The starting design was a nanobody modelled against a DUF4469 domain-containing protein from the Patescibacteria group, lying across the target's strands with all three CDRs and part of its framework in contact. Every structure and change in binding described here was a computed estimate, plausible but never measured.

Target sequence: MSDLKLEFLTLCDFAMTSSEGKLSVIGMFDRMFITQTPAKFLRFFIVAIISGKPDSEVKITYSVQSPVKKETLNPKEVNVKIGSGGRANLIVDVANFPLPETGEYKLFILANGKSLGSNSFFVSKTSTPSNKKTVN

Starting nanobody, numbered sequentially along the chain: QVQLVESGGGLVQAGGSLRLSCTASGRTDSIARMAWFRQAPGKEREFLATVAKSDGYTYYMDSVKGRFTISRDKGKNTVYLQMDSLKPEDTAVYYCTAVDKSATMKAYWGQGTQVTVSS

The two are predicted to dock like this:
Amino acid sequence: MSDLKLEFLTLCDFAMTSSEGKLSVIGMFDRMFITQTPAKFLRFFIVAIISGKPDSEVKITYSVQSPVKKETLNPKEVNVKIGSGGRANLIVDVANFPLPETGEYKLFILANGKSLGSNSFFVSKTSTPSNKKTVN
Amino acid sequence: QVQLVESGGGLVQAGGSLRLSCTASGRTDSIARMAWFRQAPGKEREFLATVAKSDGYTYYMDSVKGRFTISRDKGKNTVYLQMDSLKPEDTAVYYCTAVDKSATMKAYWGQGTQVTVSS
């Protein structure tokens, strides 16, 4: 069994992969601002880089837990092929994401049922009437 | 495969407007969104704007927000870039991009169209 590893995990405004395999990540962030709860975040992307056995296929599950440990993005599964160089890009387009409360949200990545890692993003309240994203 | 053809480039004076268009052909059912990039001489390719095929959601870089508008024909595989209040700094080759539905969001590129903004 090859060692699967989460090499990179972030949220961003947009991402894509070139025909040569170059990853572009535009507008990385880890903090959202909302004026009231509950709220919805209209659009963002999740980017992960996973390493493992070249040319293998892996089932990746991704999910998000709220500050109160309730799932706010139901677990979703995607099959990802590890490239000949031992890495794969995963880009997920997320729309209308629910934000029931402020606090720390955790994004989890699992491969074949086993945790590869997680990353946090933070939702804060603001008096400004627009949703904003920043990097801390 | 997906083929992209840009048109509408040319010479325009500063403060003027230009509309680029891009038509996708081939396996267009695999396309999730379309985008515009540009590359000025000696600089790296720069992302400008994107529009989603499914719901029309748009995203713009700050450098062009408010001056450029990306749009698409409903039911067609054509995307437009309306460029207003053009500046000499906007001089570049403009590339149309189609991004597929795959987990890697793979991009396909056109050959580009030249836009030259004179002062």
């Amino acid at each position: 069994m090859s060692d699967l590893k989460l090499e990179f995990l972030t949220l961003c405004d947009f991402a894509m992969t070139s025909s040569e395999g170059k990853l572009s990540v535009i507008g990385m962030f880890d903090r959202m601002f909302i004026t009231q709860t509950p709220a919805k975040f209209l659009r963002f992307f999740i980017v992960a880089i996973i390493s493992g056995k070249p040319d293998s296929e892996v089932k990746i599950t991704y999910s998000v837990q709220s500050p109160v440990k309730k799932e706010t993005l139901n677990p979703k599964e995607v099959n990802v092929k590890i490239g000949s160089g031992g890495r794969a890009n995963l880009i997920v387009d997320v729309a209308n994401f629910p934000l029931p409360e402020t606090g720390e949200y955790k994004l989890f990545i699992l491969a074949n049922g086993k945790s590869l890692g997680s990353n946090s993003f933070f939702v804060s309240k603001t008096s400004t009437p627009s949703n904003k994203k920043t990097v801390n | 495969q997906v083929q992209l053809v840009e048109s509408g480039g040319g010479l325009v004076q500063a403060g003027g407007s230009l509309r680029l268009s891009c038509t996708a052909s081939g396996r267009t059912d695999s396309i999730a969104r379309m985008a515009w990039f540009r590359q000025a001489p000696g600089k790296e390719r720069e992302f400008l704007a994107t529009v989603a095929k499914s719901d029309g959601y748009t995203y713009y870089m700050d450098s062009v927000k408010g001056r450029f508008t990306i749009s698409r024909d409903k039911g067609k595989n054509t995307v437009y870039l309306q460029m207003d209040s053009l500046k000499p700094e906007d001089t570049a080759v403009y590339y149309c991009t189609a991004v597929d539905k795959s987990a890697t969001m793979k991009a396909y590129w056109g050959q580009g169209t030249q836009v030259t903004v004179s002062s």

The binder's Phe37, Thr97, Val99, Ala107 and Trp109 surrounded target Met16, while its Arg33, Phe47 and Thr50 covered target Phe14. CDR3 made backbone hydrogen bonds to target Thr17 and Ile91 and laid its Met105 against target Phe45 and Ile91. In CDR2, Asp55 and Tyr57 met target Arg43, and Tyr59 met target Asp13. Binder Arg33 also formed a salt bridge with target Asp93, but sat near the positive charge of Arg43. This design was the first reference, and mutations were carried forward only when they improved on the current reference.

Round 1 introduced Y59R/M105L, and the modelled interaction became far weaker. Tyr59 had hydrogen-bonded to target Asp13, and Met105 had covered target Phe45 and Ile91. Branched leucine may have fitted less well than flexible methionine, but the variant could not be placed reliably, and neither mutation could be singled out.

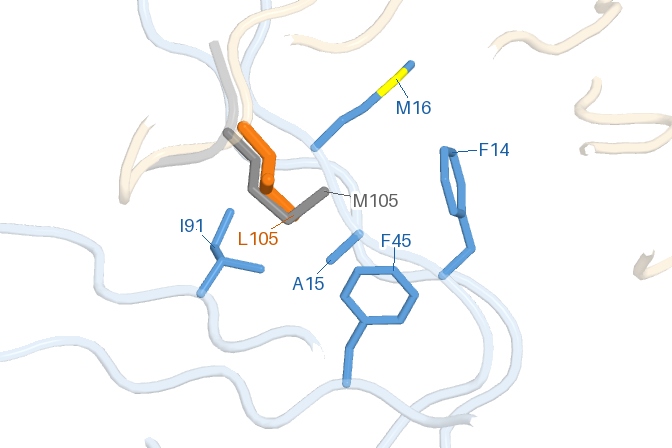
M105L near target Phe14, Met16, Phe45 and Ile91, with the old side chain gray, the new one orange and the target's residues blue. Each close-up shows one of several predicted models, with close polar atoms joined by dashes; a bond that most other predictions lack is treated as absent in the text.

In round 2, Y59F/A107L weakened the modelled interaction. Lacking the hydroxyl, Phe59 lost the hydrogen bond to target Asp13, although it also reached Phe14 and Ile26. Leu107 still touched target Met16 but lost the backbone bond to Thr17, and the binder's Val99 and Trp109 came away from Met16. The larger side chain had probably crowded that cluster.

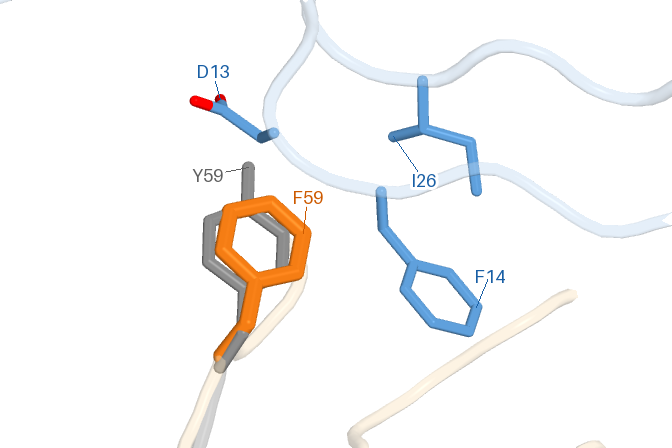
Y59F beside target Asp13, Phe14 and Ile26.

Round 3 tested Y57G/T97I and gave a weaker predicted interaction. Glycine removed the ring that had rested on target Arg43, leaving only a glancing contact. Ile97, though more hydrophobic than threonine, hardly reached target Met16, so packing was lost at both sites.

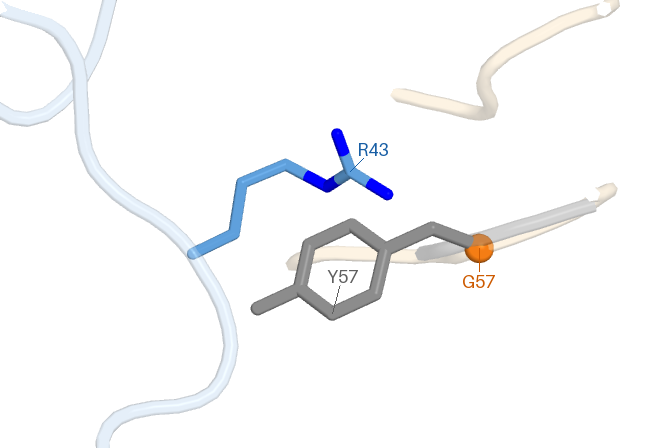
Y57G beside target Arg43, with the old binder laid onto the new pose.

With A52V/Y57W/Y59R in round 4, the modelled interaction was weaker. Val52 and Trp57 both lay against target Arg43, Arg59 formed a salt bridge with target Asp13 in place of tyrosine's hydrogen bond, and binder Phe37 gained contact with target Phe14 and Ile26. These apparently favorable contacts did not explain the decline.

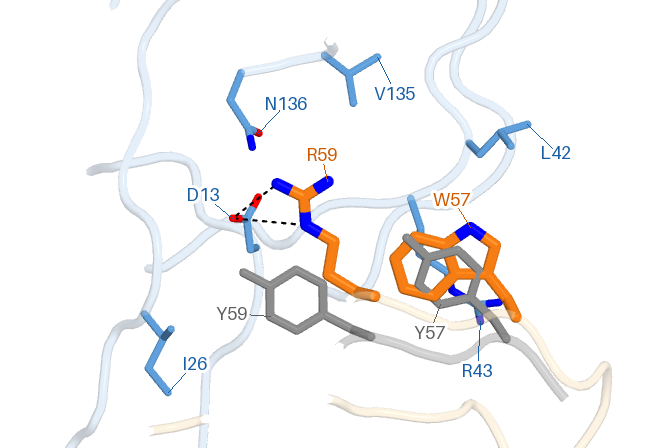
Y59R and Y57W with target Asp13, Ile26, Leu42 and Arg43.

Round 5, A52Q/Y57Q, left the modelled interaction essentially unchanged. Where alanine had only grazed target Arg43, Gln52 rested on it and hydrogen-bonded to Asp93. Gln57 kept contact with target Arg43, added a hydrogen bond to it and reached Leu42. The two amides seemed able to stand in for the aromatic ring, but offered no net advantage and were not kept.

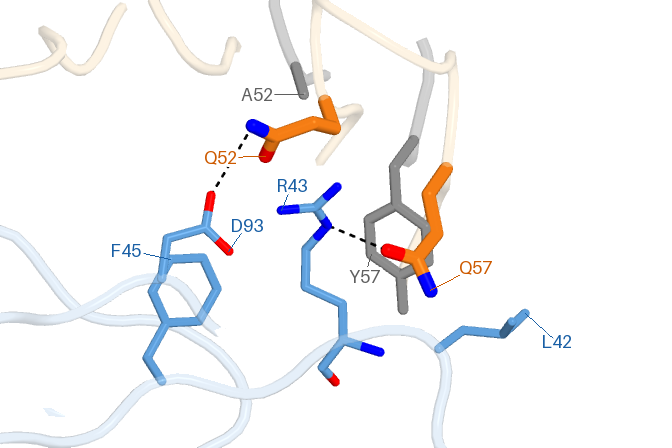
Y57Q and A52Q with target Leu42, Arg43, Phe45 and Asp93.

D55E/Y59G, in round 6, made the predicted interaction much weaker. Asp55 had formed a salt bridge with target Arg43, and glutamate carried the same charge on a longer arm. Glycine could offer neither the packing nor the hydrogen bond that Tyr59 had given target Asp13. No dependable pose emerged to show which change mattered more.

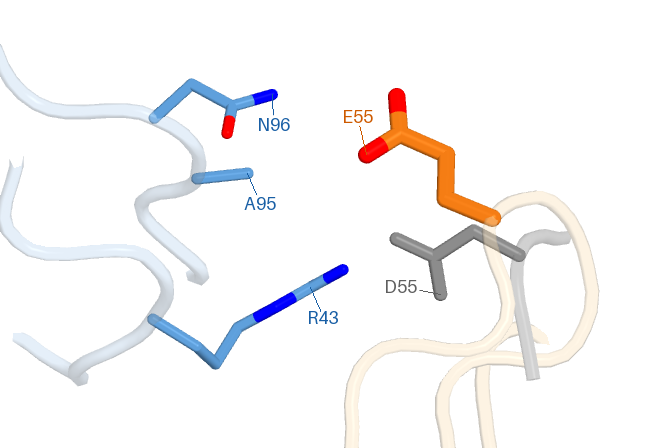
D55E near target Arg43, Ala95 and Asn96.

Round 7 combined Y59D/K106Y, and the modelled interaction held about level. Asp59 put a negative charge beside target Asp13 but found a salt bridge with target Lys133, which may have offset the repulsion. Tyr106 only brushed target Ser19, where lysine had packed, and binder Thr104 lost a backbone bond to target Thr17. The starting design remained the reference.

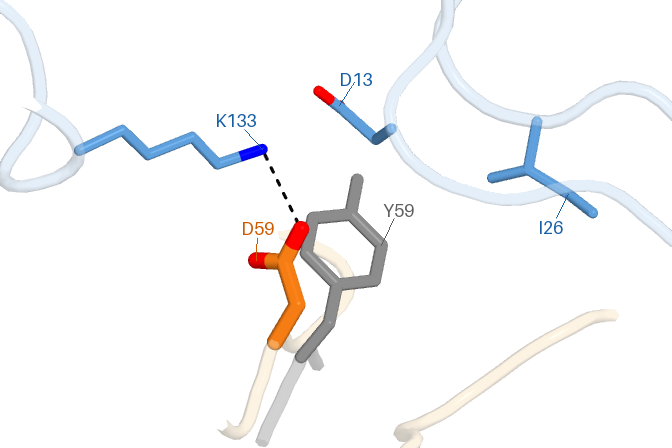
Y59D with target Asp13, Ile26 and Lys133.

In round 8, T50S/Y57K/A107Y weakened the modelled interaction sharply. Serine removed a methyl group beside target Phe14, lysine brought a positive charge to the position facing target Arg43, and tyrosine added bulk where alanine had fitted against target Met16. Each was a plausible liability, but without a reliable pose the cause stayed uncertain.

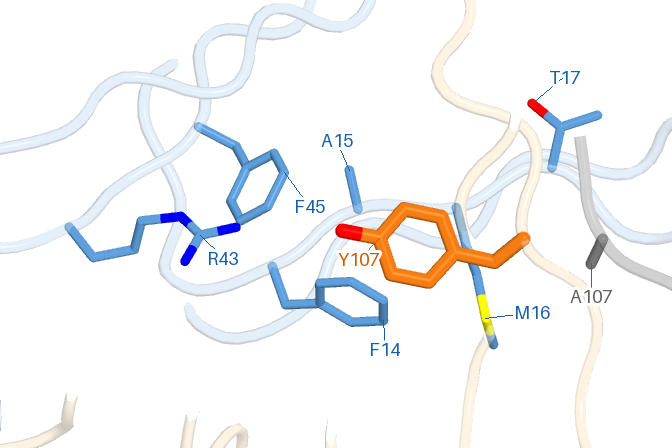
A107Y with target Phe14, Ala15, Met16 and Thr17.

Round 9 brought R33A/T104D, and the modelled interaction grew stronger. Ala33 gave up arginine's packing on target Phe14 and Phe45 and its salt bridge with Asp93, but also removed the like charge next to Arg43. Asp104 preserved the backbone bonds to target Thr17 and added packing on Thr17 and Asn89, while binder Val99 reached target Phe14. Relief of repulsion, closer CDR3 contact or both could have been responsible. The double mutant became the reference.

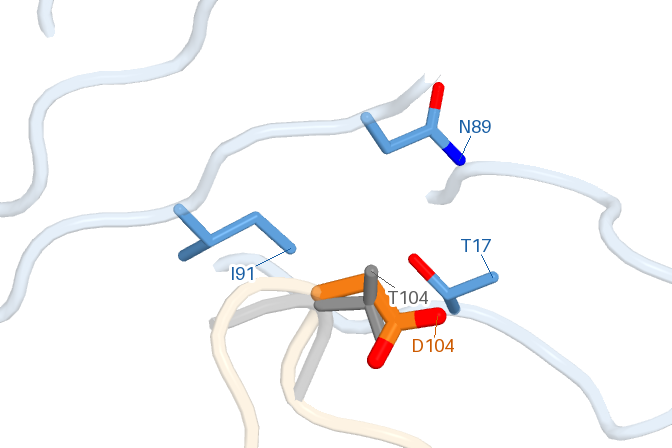
T104D with target Thr17, Asn89 and Ile91.

Against this reference, Y59N/A107Q in round 10 gave a far weaker modelled interaction. Asn59 left target Asp13 and hydrogen-bonded to Lys133 instead. Gln107 retained the backbone bond to target Thr17 and spread its packing from Met16 to Thr17 and Ser18. Losing Asp13 may have contributed, but the contacts did not account for so large a drop.

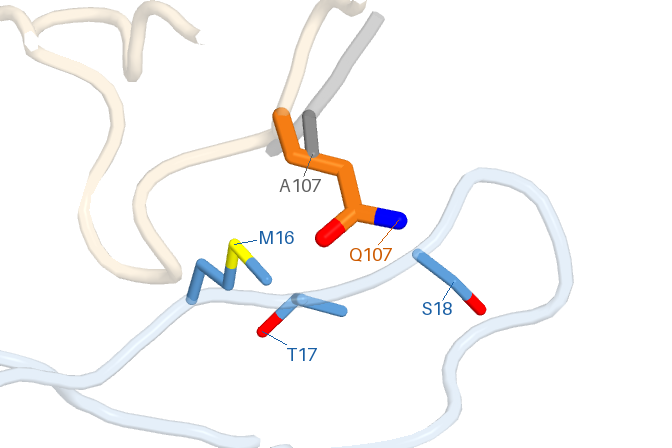
A107Q alongside target Met16, Thr17 and Ser18.

Round 11 paired A33W/Y59N and strengthened the modelled interaction. Where alanine had scarcely touched target Phe14, Trp33 lay against Phe14, Arg43, Phe45 and Asp93 and hydrogen-bonded to Asp93. The indole thus supplied bulk and a hydrogen-bond donor, as the original arginine had, without the positive charge. Asn59 made little contact with target Asp13, and binder Tyr57 lost a contact with target Leu42. Tryptophan therefore seemed the likelier source of the gain, although it was not tested alone. Both mutations entered the reference.

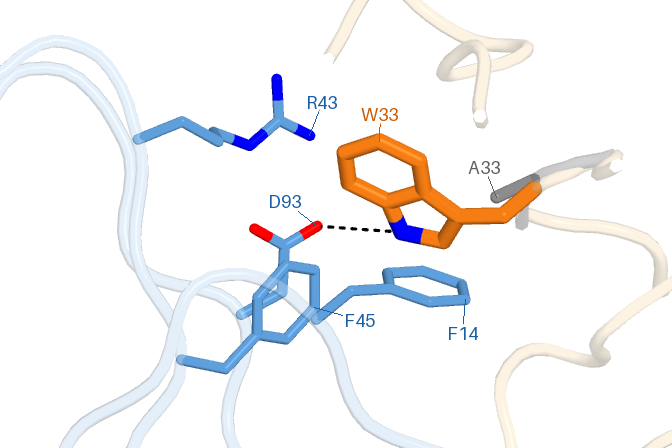
A33W among target Phe14, Arg43, Phe45 and Asp93.

After D55L/A103T/A107I in round 12, the predicted interaction was much weaker. Leucine could not replace Asp55's salt bridge with target Arg43. The two alanines had made backbone bonds to target Ile91 and Thr17, and beta-branched replacements might have hindered that close approach, though the complex was too uncertain to show it.

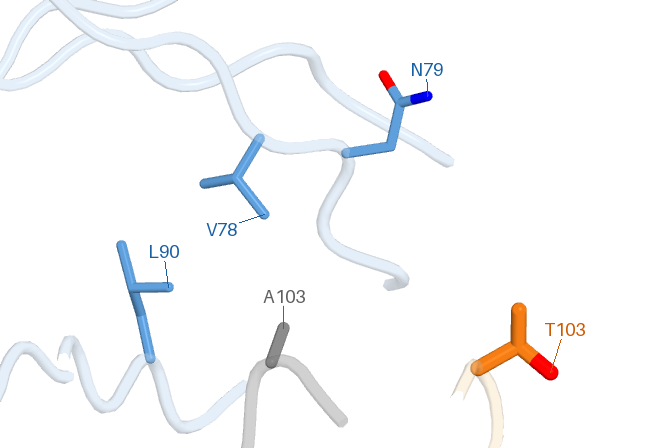
A103T near target Val78, Asn79 and Leu90, with the variant laid onto the earlier design's pose.

Round 13 tried W33P/T97D/V99T, which greatly weakened the modelled interaction and left no trustworthy pose. Proline lacked both the broad surface of tryptophan and its donor for target Asp93. The other mutations put a charge and a hydroxyl at positions that had enclosed target Met16, where burying polar groups would presumably be costly.

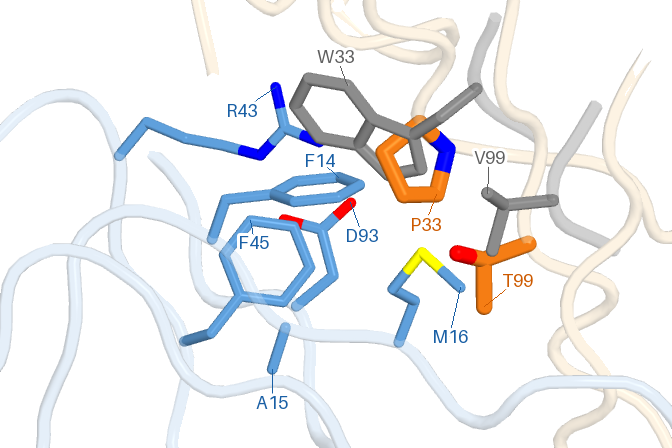
W33P and V99T with target Phe14, Met16, Arg43, Phe45 and Asp93.

In round 14, Y57N/N59S/V99T produced a weaker modelled interaction. Asn57 still met target Arg43 and Thr99 still met target Phe14 and Met16, but both offered more polar surfaces than before. Ser59 had no lasting contact with the target, and the unchanged Trp33 lost its hydrogen bond to target Asp93, suggesting that this bond depended on the fit around it.

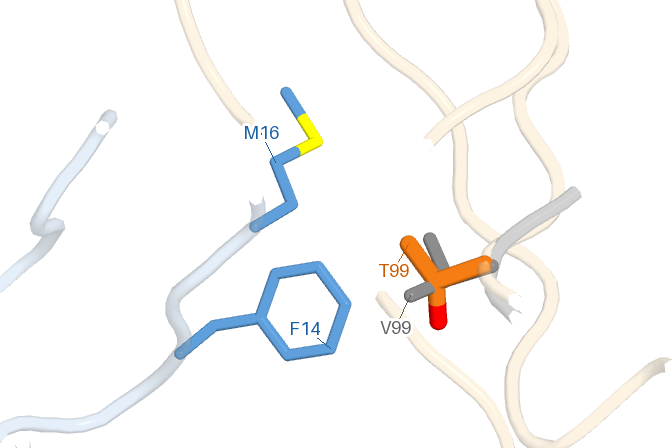
V99T beside target Phe14 and Met16.

Round 15 introduced N59Y/D100L/S102T, and the modelled interaction became stronger. The restored Tyr59 again rested on target Asp13 and hydrogen-bonded to it. Leu100, like the aspartate before it, had no stable target contact, and Thr102 only skimmed target Ile91. Binder Ala107 gained a backbone bond to target Ser19 while Val99 left target Phe14, hinting at a shift in CDR3. Tyrosine offered the most direct explanation, but the loop mutations may have helped indirectly, and all three passed into the reference.

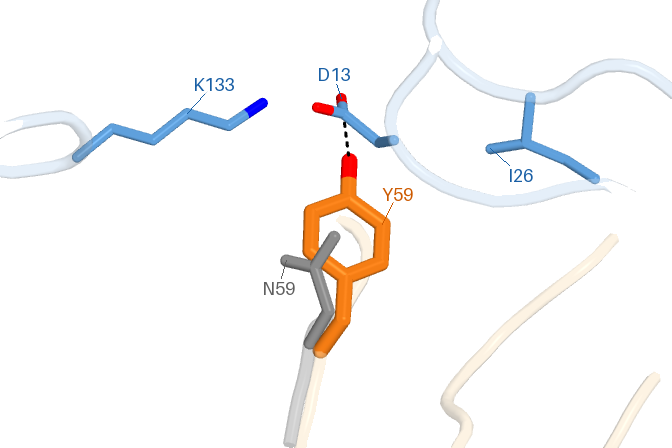
N59Y with target Asp13, Ile26 and Lys133.

S54G/Y59V/T97R, in round 16, weakened the predicted interaction. Gly54 gave up only a marginal contact with target Arg43, but Val59 lost the hydrogen bond and most of the packing at target Asp13. The long, charged Arg97 hardly touched target Met16, and binder Trp109 also lost its hold there. Ala107's bond to target Ser19 disappeared, and a new contact between binder Met105 and target Phe14 evidently did not compensate.

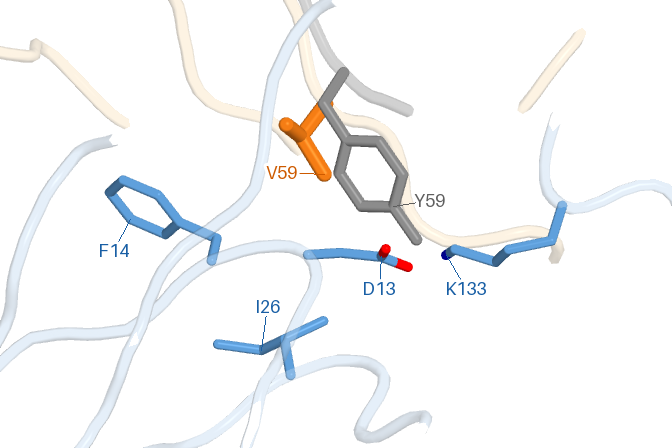
Y59V with target Asp13, Phe14, Ile26 and Lys133.

Round 17 tested A103N/M105Y/A107E, and the modelled interaction came out weaker. All three residues touched more of the target: Asn103 reached Leu90 and the backbone of Asn79, Tyr105 extended to Asp93, and Glu107 spread over Thr17 and Ser18. However, position 107 lost its backbone bond to target Ser19. The added bulk may have disturbed the close fit of CDR3.

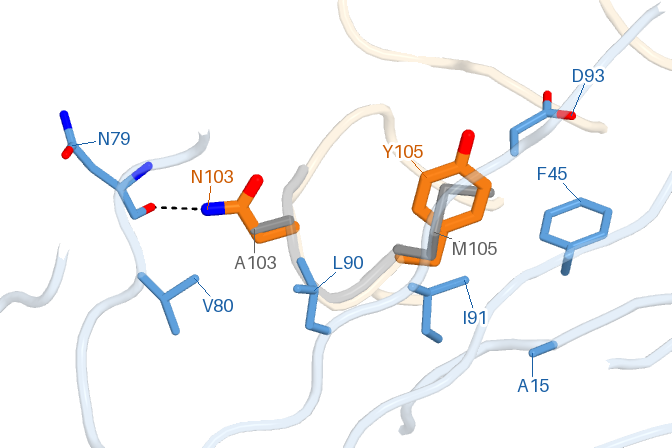
M105Y and A103N with target Phe45, Asn79, Leu90, Ile91 and Asp93.

The best design overall was the reference from round 15. It differed from the start by R33W/D100L/S102T/T104D, and its modelled interaction was far stronger, with a confidently predicted interface.

Final nanobody: QVQLVESGGGLVQAGGSLRLSCTASGRTDSIAWMAWFRQAPGKEREFLATVAKSDGYTYYMDSVKGRFTISRDKGKNTVYLQMDSLKPEDTAVYYCTAVLKTADMKAYWGQGTQVTVSS

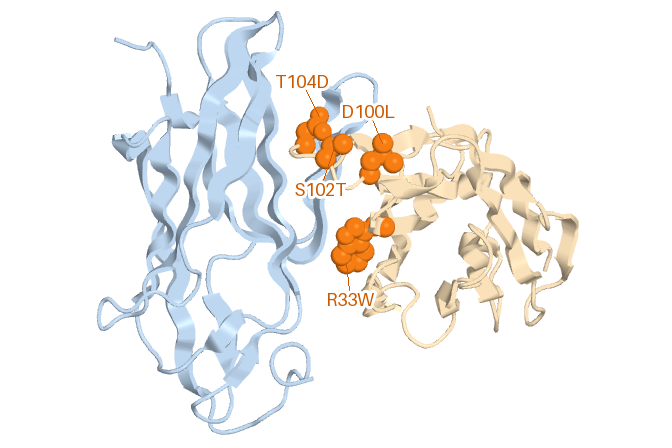
The whole final complex, with the target pale blue, the binder pale orange and the side chains that differ from the start as orange spheres.

Taken together, the predictions favored a binder that covered target Phe14, Met16 and Phe45 while holding its CDR3 backbone against target Thr17, Ser19 and Ile91. At binder position 33, the preferred side chain was large, neutral and able to donate a hydrogen bond to target Asp93, as tryptophan was. Around target Met16, the best designs kept compact Thr97, Val99 and Ala107 alongside the framework's Phe37 and Trp109. They also placed Phe47 and Thr50 on target Phe14, flexible Met105 on target Phe45 and Ile91, and Asp104 on target Thr17 and Asn89, with a small Ala103 beside it. At the polar edge, Asp55 and Tyr57 suited target Arg43, and Tyr59 suited target Asp13, although Gln57, Asp59 and Asn59 were tolerated in particular combinations.

Because mutations always came in groups, the lessons for single positions remained inferences. The predictions weighed against enlarging Ala107, putting bulkier or more polar residues at 97 and 99, replacing Asp55 or Met105, and probably placing positive charge beside target Arg43. Extra side-chain contacts brought no predicted benefit when they came at the expense of the enclosure of Met16 or the backbone hydrogen bonds of CDR3.